Designing a minibinder against a RelE/ParE family toxin

A surface that mixes greasy and charged side chains poses a chemical problem: a binder must cover the nonpolar groups without leaving nearby charges buried and unpaired. The largely helical site considered here, on a type II toxin-antitoxin system RelE/ParE family toxin from Agarilytica rhodophyticola, is such a surface. All complexes were modeled, so both structures and binding outcomes are predictions rather than measurements.

Target sequence: MYKLRPLALQDTDNIYLYSVSEFGAVVGEKYYNDIFDAFELLSTRPELGKNHQAAANLKSFPCRSHVIFYRIVAGGIVVSRVLHKSMDVERHI

Starting minibinder, 85 residues: MEEEEEKAERVRQLRDLLQKAIPKIIPEKFGEALKDRETLREYFKRMLERHRKAYEISEELFDKLIDEVVDRVLEELEKRREEEQ

A model of the two together, with the target as the first chain:
């Protein structure tokens, strides 16, 4: 299972709006769904991400042009943020 | 805060997101054959299933939201058709 913290949910909303605006509904929805497919994958294989120096127990996993930041919990993950690769992680974590 | 208030807030948040996105998510492939209400309903149920999970919305509330989305899409498609004529 996976859960999104409030800021992570907001990140996915912004990704959805940006993606459909720039690429149209079909391509934008595919992008959005790929992000959530990655959440499903990490919920069952949380070790796939890399440890990240920004915080204790923080892991990162790249997906498309974004990076998923999450923590492992009992039974799955908690997604902390989903940030564009170009963003300064320390300012946004 | 009560669980019912949290559920109502999540529905409101998703509705607000979709209202901003509806003009942008109307696909060019929606021709005359895809203006059938039930076909559109099934399309949006599948497209928005990830949103339902992310917002933790019950299937009952989600069905209501889908009907609202379909209504808005049908209205927008009719508006665009009138403007092109």
């Amino acid at each position: 299972m996976y859960k999104l913290r409030p800021l992570a949910l907001q990140d996915t909303d912004n990704i959805y709006l940006y993606s459909v605006s720039e690429f149209g509904a079909v391509v934008g929805e595919k992008y959005y769904n790929d992000i959530f497919d990655a959440f499903e994958l990490l919920s069952t294989r949380p070790e796939l991400g890399k440890n990240h120096q920004a915080a204790a127990n923080l892991k990162s996993f790249p997906c498309r042009s974004h990076v998923i930041f999450y923590r492992i919990v009992a039974g799955g993950i908690v997604v902390s943020r989903v940030l564009h690769k170009s963003m300064d992680v320390e300012r946004h974590i | 805060m009560e669980e019912e208030e949290e559920k109502a807030e999540r529905v409101r948040q998703l509705r607000d997101l979709l209202q901003k996105a509806i003009p942008k998510i109307i696909p060019e492939k929606f021709g005359e054959a895809l203006k059938d209400r039930e076909t559109l309903r099934e399309y949006f149920k599948r497209m928005l299933e990830r949103h339902r999970k992310a917002y933790e919305i019950s299937e009952e509330l989600f069905d209501k939201l889908i009907d609202e989305v379909v209504d808005r899409v049908l209205e927008e498609l009719e508006k665009r058709r009138e403007e092109e004529q």

The binder's first helix lay against target D13, Y16, L17, V20 and S21. Its second helix met target L9, D13, Y16, E29, Y32, F36 and D37, and a loop reached target K3. Each variant was made from the working design, the best so far, and compared with it. Swaps always refer to the binder.

1. The first variant combined A21→F in helix 1 with Y55→E in helix 2. A21 grazed target Y16 and L17, while Y55 rested on target L9 and hydrogen-bonded to D13. It ranked worse, with no reliable pose. Glutamate may have repelled target D13, though the bulky phenylalanine could also have been responsible.

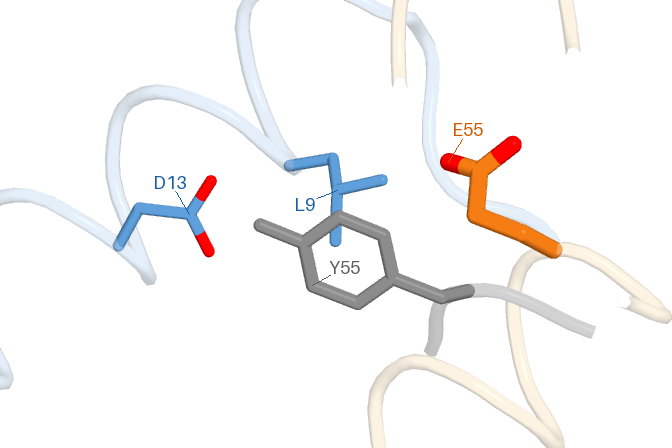
Y55→E beside target L9 and D13, with the old side chain gray, the new one orange and target residues blue. These views use one predicted model apiece and draw its polar contacts as dashes; some don't hold up in repeat predictions, and the text doesn't count them.

2. L17→Y changed a helix 1 leucine lying against target D13 and L17, and K29→F changed a loop lysine that brushed target V26. Predicted binding was weaker, and the binder could not be placed with confidence. Either ring may have been difficult to accommodate.

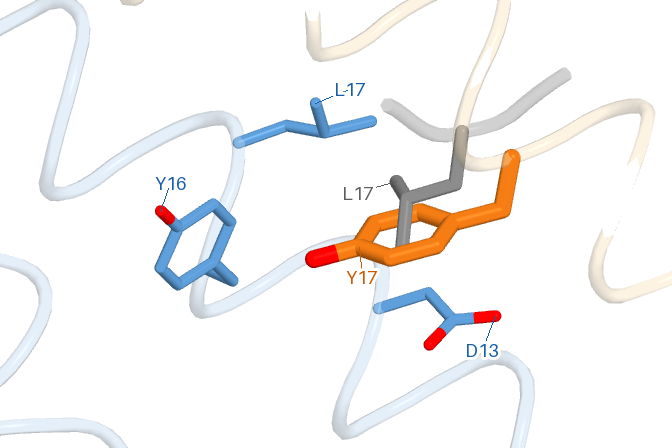
L17→Y with target D13, Y16 and L17.

3. K24→L replaced a helix 1 lysine touching target S21, and M47→V a helix 2 methionine touching target E29. The pair ranked better and became the working design. L24 reached target L17 as well as S21, and V47 met Y16 as well as E29. Binder Y43 gained a hydrogen bond to target Y16, and binder R46 a salt bridge to target E29. Better nonpolar packing was a plausible cause, but neither swap was tested alone.

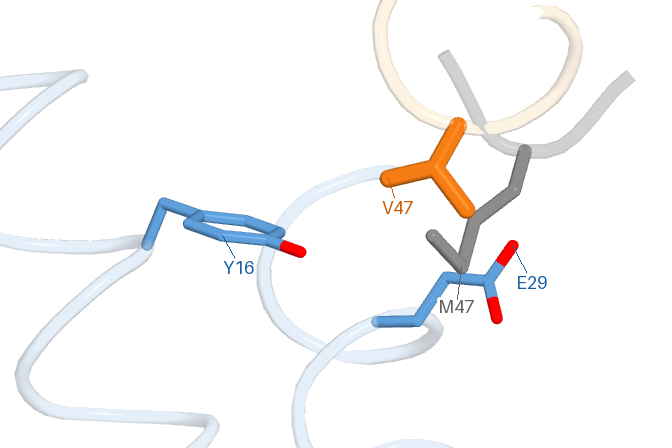
M47→V with target Y16 and E29.

4. E28→V altered a loop residue with no persistent target contact. The swap was predicted to diminish binding. Valine made no lasting contact either, but the bonds from binder Y43 and R46 disappeared, suggesting an indirect effect through the loop's shape.

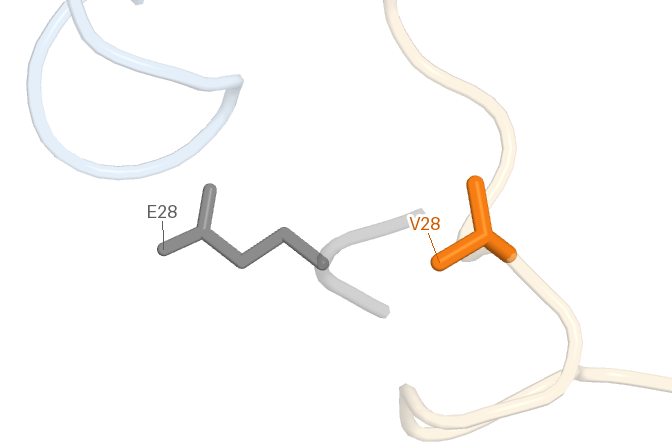
E28→V, with the old binder laid onto the new pose and no target residue near enough to draw.

5. K20→Q in helix 1 was paired with H51→Y in helix 2. K20 leaned on target L17, while H51 packed against target Y32 and hydrogen-bonded to both it and D13. This variant ranked lower. The new residues kept the packing, but Y51 made neither hydrogen bond, perhaps because its longer side chain misplaced the polar group.

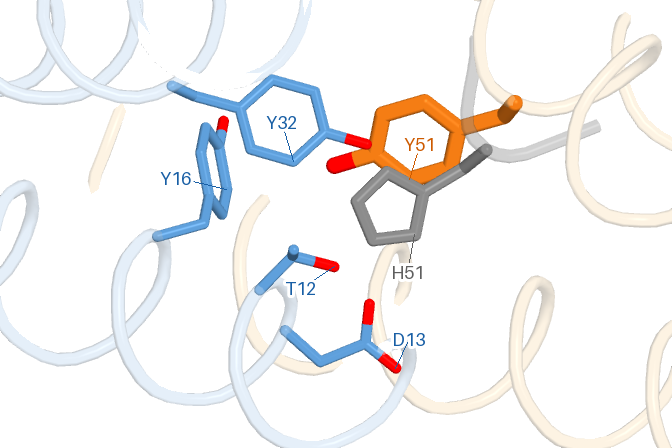
H51→Y among target T12, D13, Y16 and Y32.

6. E28→F revisited the loop position clear of the target, and A54→N replaced a helix 2 alanine at the edge of target L4 and L9. Predicted binding was far weaker, and no dependable pose emerged. A polar amide may have suited those leucines poorly, although the loop swap could also have contributed.

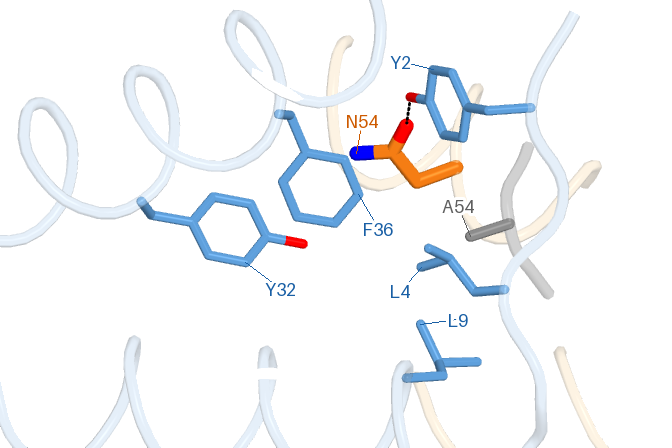
A54→N near target Y2, L4, L9, Y32 and F36.

7. L24→F enlarged the residue touching target L17 and S21, while Y43→V removed the helix 2 hydroxyl bonded to target Y16. Together they were predicted to destabilize the complex. F24 touched target V20 and S21, V43 made no steady contact, and binder V47 lost its packing. Helix 2 had apparently loosened its hold.

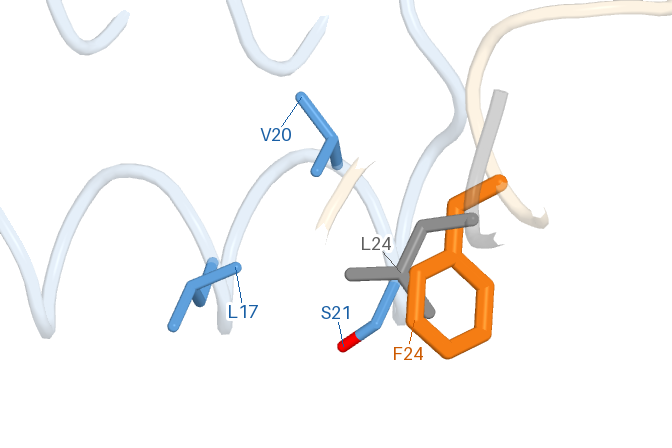
L24→F with target L17, V20 and S21.

8. L17→E put a charge in place of the binder leucine against target D13 and L17. The variant ranked far worse and gave no convincing pose. A carboxylate there would probably repel the aspartate and cover the target's leucine poorly.

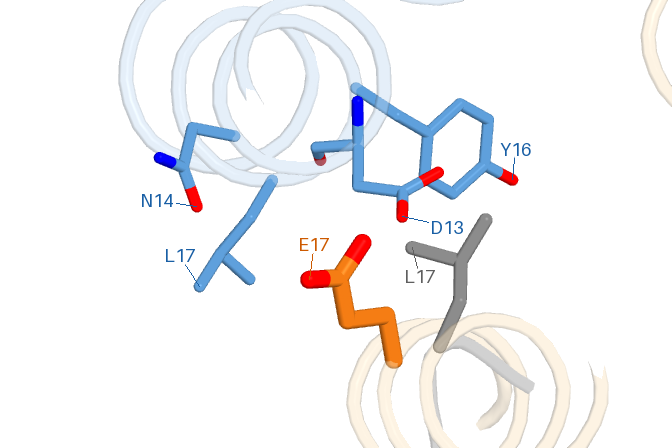
L17→E with target D13, N14, Y16 and L17.

9. Y43→Q on its own replaced the tyrosine hydrogen-bonded to target Y16. Predicted binding weakened. Glutamine found no steady partner, and binder V47 also lost touch with target Y16. The aromatic ring may have supported neighboring packing in a way that a flexible amide could not.

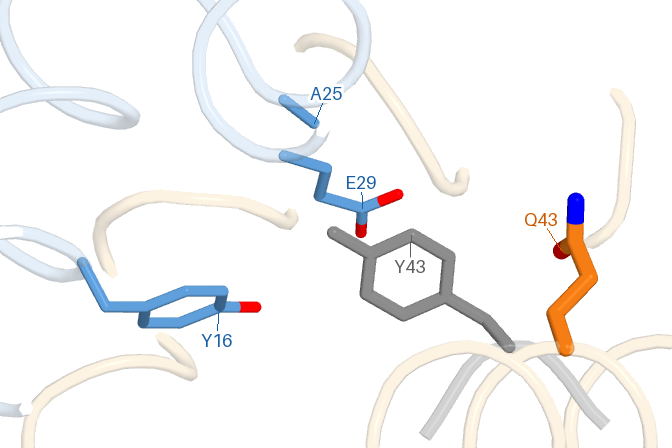
Y43→Q near target Y16, A25 and E29.

10. I25→F enlarged a helix 1 residue that only skimmed target V20 and A25. It was predicted to destabilize the complex greatly, and the pose became uncertain. Despite the light contact, the space may have required a particular shape.

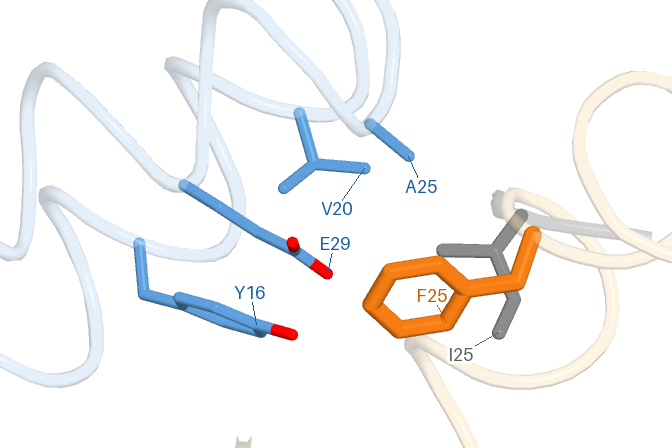
I25→F among target Y16, V20, A25 and E29.

11. I25→V shortened that same isoleucine, while Y43→I removed the hydrogen-bond partner of target Y16. This variant ranked far lower, without a trustworthy pose. Larger and smaller residues at 25 had now both fared badly, consistent with a close fit, though losing binder Y43 confounded this case.

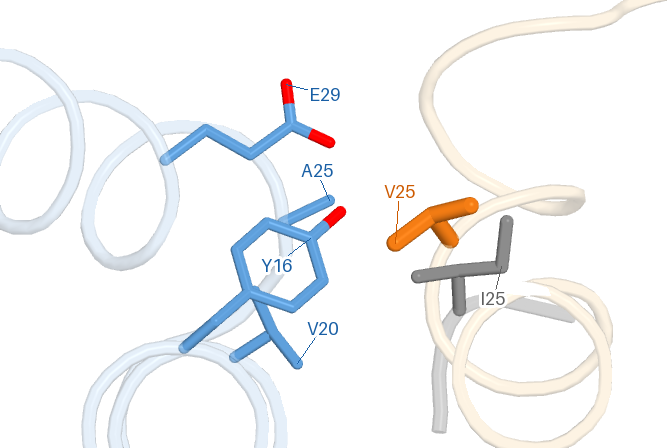
I25→V among target Y16, V20, A25 and E29.

12. K20→M changed the lysine resting on target L17, and R46→W the helix 2 arginine paired with target E29. The swaps were predicted to diminish binding. M20 preserved its contact, whereas W46 made no lasting one, so a salt bridge seemed to have been given up for little return.

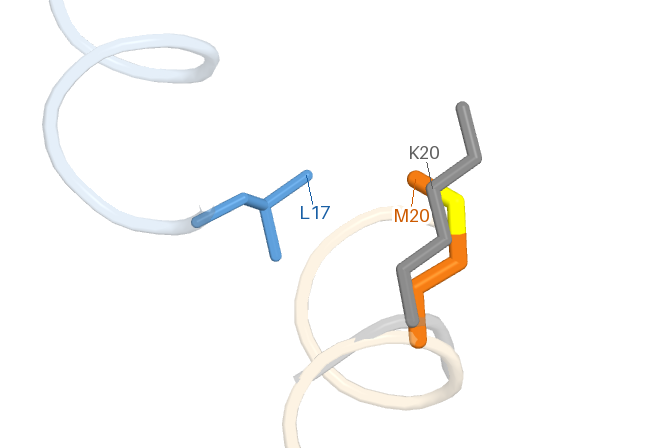
K20→M beside target L17.

13. K20→S shortened the same lysine and came with R50→H in helix 2. R50 packed against target F36, formed a salt bridge with D37 and hydrogen-bonded to the N33 backbone. The result ranked worse. S20 scarcely reached target L17, and H50 touched N33 and F36 without either polar bond. Shorter reach at either position could have explained the decline.

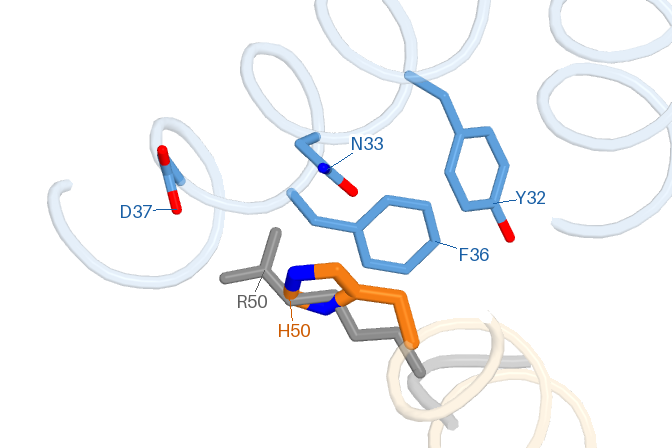
R50→H with target Y32, N33, F36 and D37.

14. L24→Q replaced the leucine against target L17 and S21, and Y55→E the tyrosine that covered target L9 and bonded to D13. Predicted binding was much weaker, with no settled pose. Both swaps reduced nonpolar surface, and glutamate again risked repelling target D13.

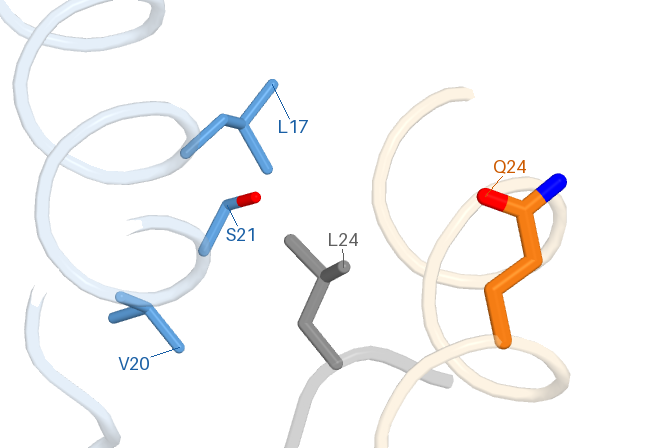
L24→Q near target L17, V20 and S21, with the variant laid onto the earlier design's pose.

15. K29→L changed a loop residue now without steady contact, and A54→I enlarged the alanine bordering target L4 and L9. The variant ranked lower. L29 stayed clear of the target. I54 reached target Y2 and F36, but binder H51 lost its hydrogen bond to target D13, so the extra bulk may have shifted helix 2.

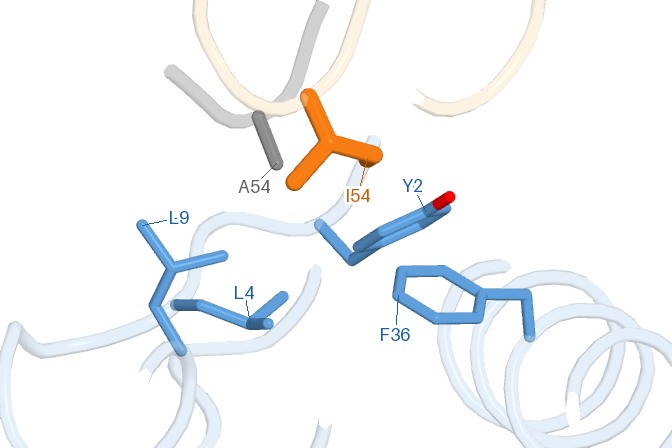
A54→I with target Y2, L4, L9 and F36.

16. E56→R reversed the charge of the loop residue paired with target K3. The swap was predicted to destabilize the complex. Arginine found no partner, and losing the salt bridge while bringing like charges together was the likely cause.

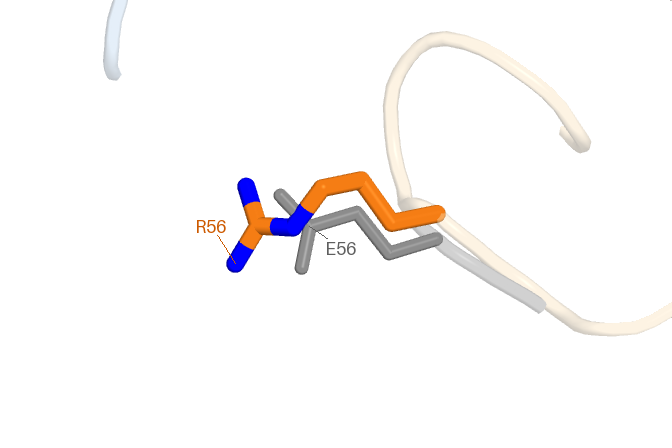
E56→R, with the old binder laid onto the new pose and no target residue near enough to draw.

17. Y55→H put a smaller ring where tyrosine packed against target L9 and D13 and hydrogen-bonded to the latter. It was predicted to boost binding greatly and became the working design. H55 kept the L9 contact and the hydrogen bond. Binder Q13 now also bonded to target D13, binder L17 reached target Y16, and binder L24 moved from target L17 to V20. The compact ring probably let the helices seat better. The bonds from binder Y43 and R46 disappeared, so neither seemed essential.

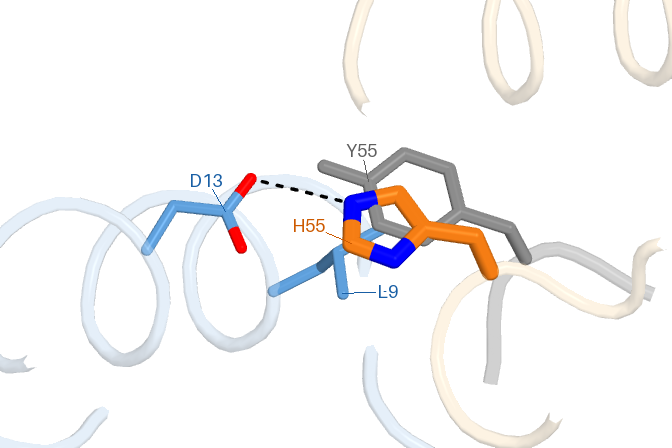
Y55→H with target L9 and D13.

18. A54→G removed a methyl group that now rested on target F36. This variant ranked worse. Glycine only brushed target L4, L9 and F36, and binder R50 lost its bond to the target N33 backbone. Poorer packing and glycine's tendency to weaken helices were both plausible reasons.

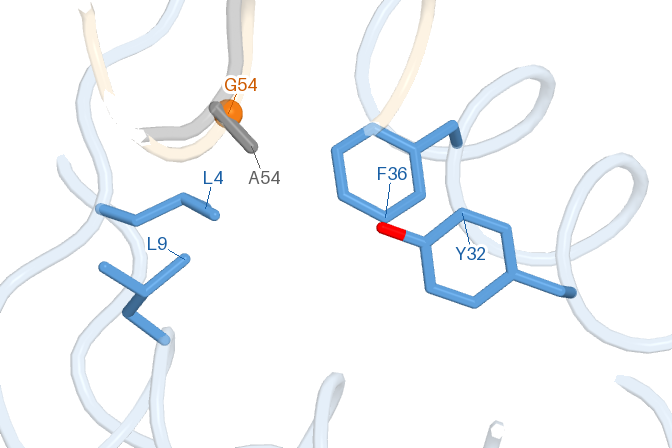
A54→G near target L4, L9, Y32 and F36.

19. R50→M replaced the arginine engaging target N33, F36 and D37, while K53→R changed a helix 2 residue without steady contact. Predicted binding was stronger, and both swaps were kept. M50 gave up the polar bonds and packed against target Y32 and F36, while R53 stayed clear. A flexible nonpolar chain probably suited these rings, although its effect was not isolated.

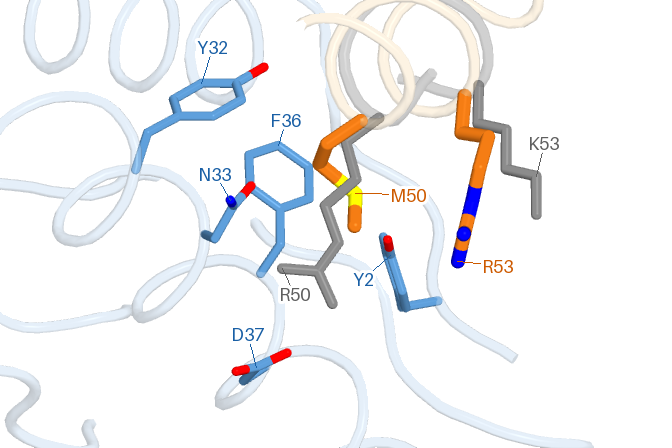
R50→M and K53→R near target Y2, Y32, N33, F36 and D37.

Variant 19 was the best overall, carrying K24→L, M47→V, R50→M, K53→R and Y55→H. It ranked far better than the starting design, and its interface was modeled with confidence.

Final sequence: MEEEEEKAERVRQLRDLLQKAIPLIIPEKFGEALKDRETLREYFKRVLEMHRRAHEISEELFDKLIDEVVDRVLEELEKRREEEQ

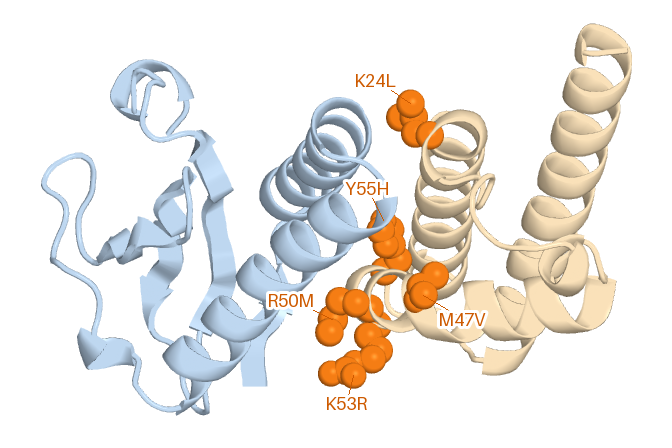
The final complex, with the target pale blue, the binder pale orange and side chains that differ from the start as orange spheres.

The predictions favor aliphatic side chains along the binder's first helix: leucine at 17 against target D13, Y16 and L17, leucine at 24 against target V20 and S21, and isoleucine at 25 against target V20 and A25. Binder K20 adds cover for target L17. On the second helix, they favor methionine at 50 and a small alanine at 54 over target F36, with histidine at 51 against target Y16 and Y32. Target D13 is best served by hydrogen-bond donors, binder Q13 and especially H55, and target K3 by an acid at 56.

The predictions disfavor acids facing target D13, a positive charge at binder 56, added bulk at 25 and glycine at 54. They also favor keeping binder E28 and Y43, although neither made a steady contact in the final complex.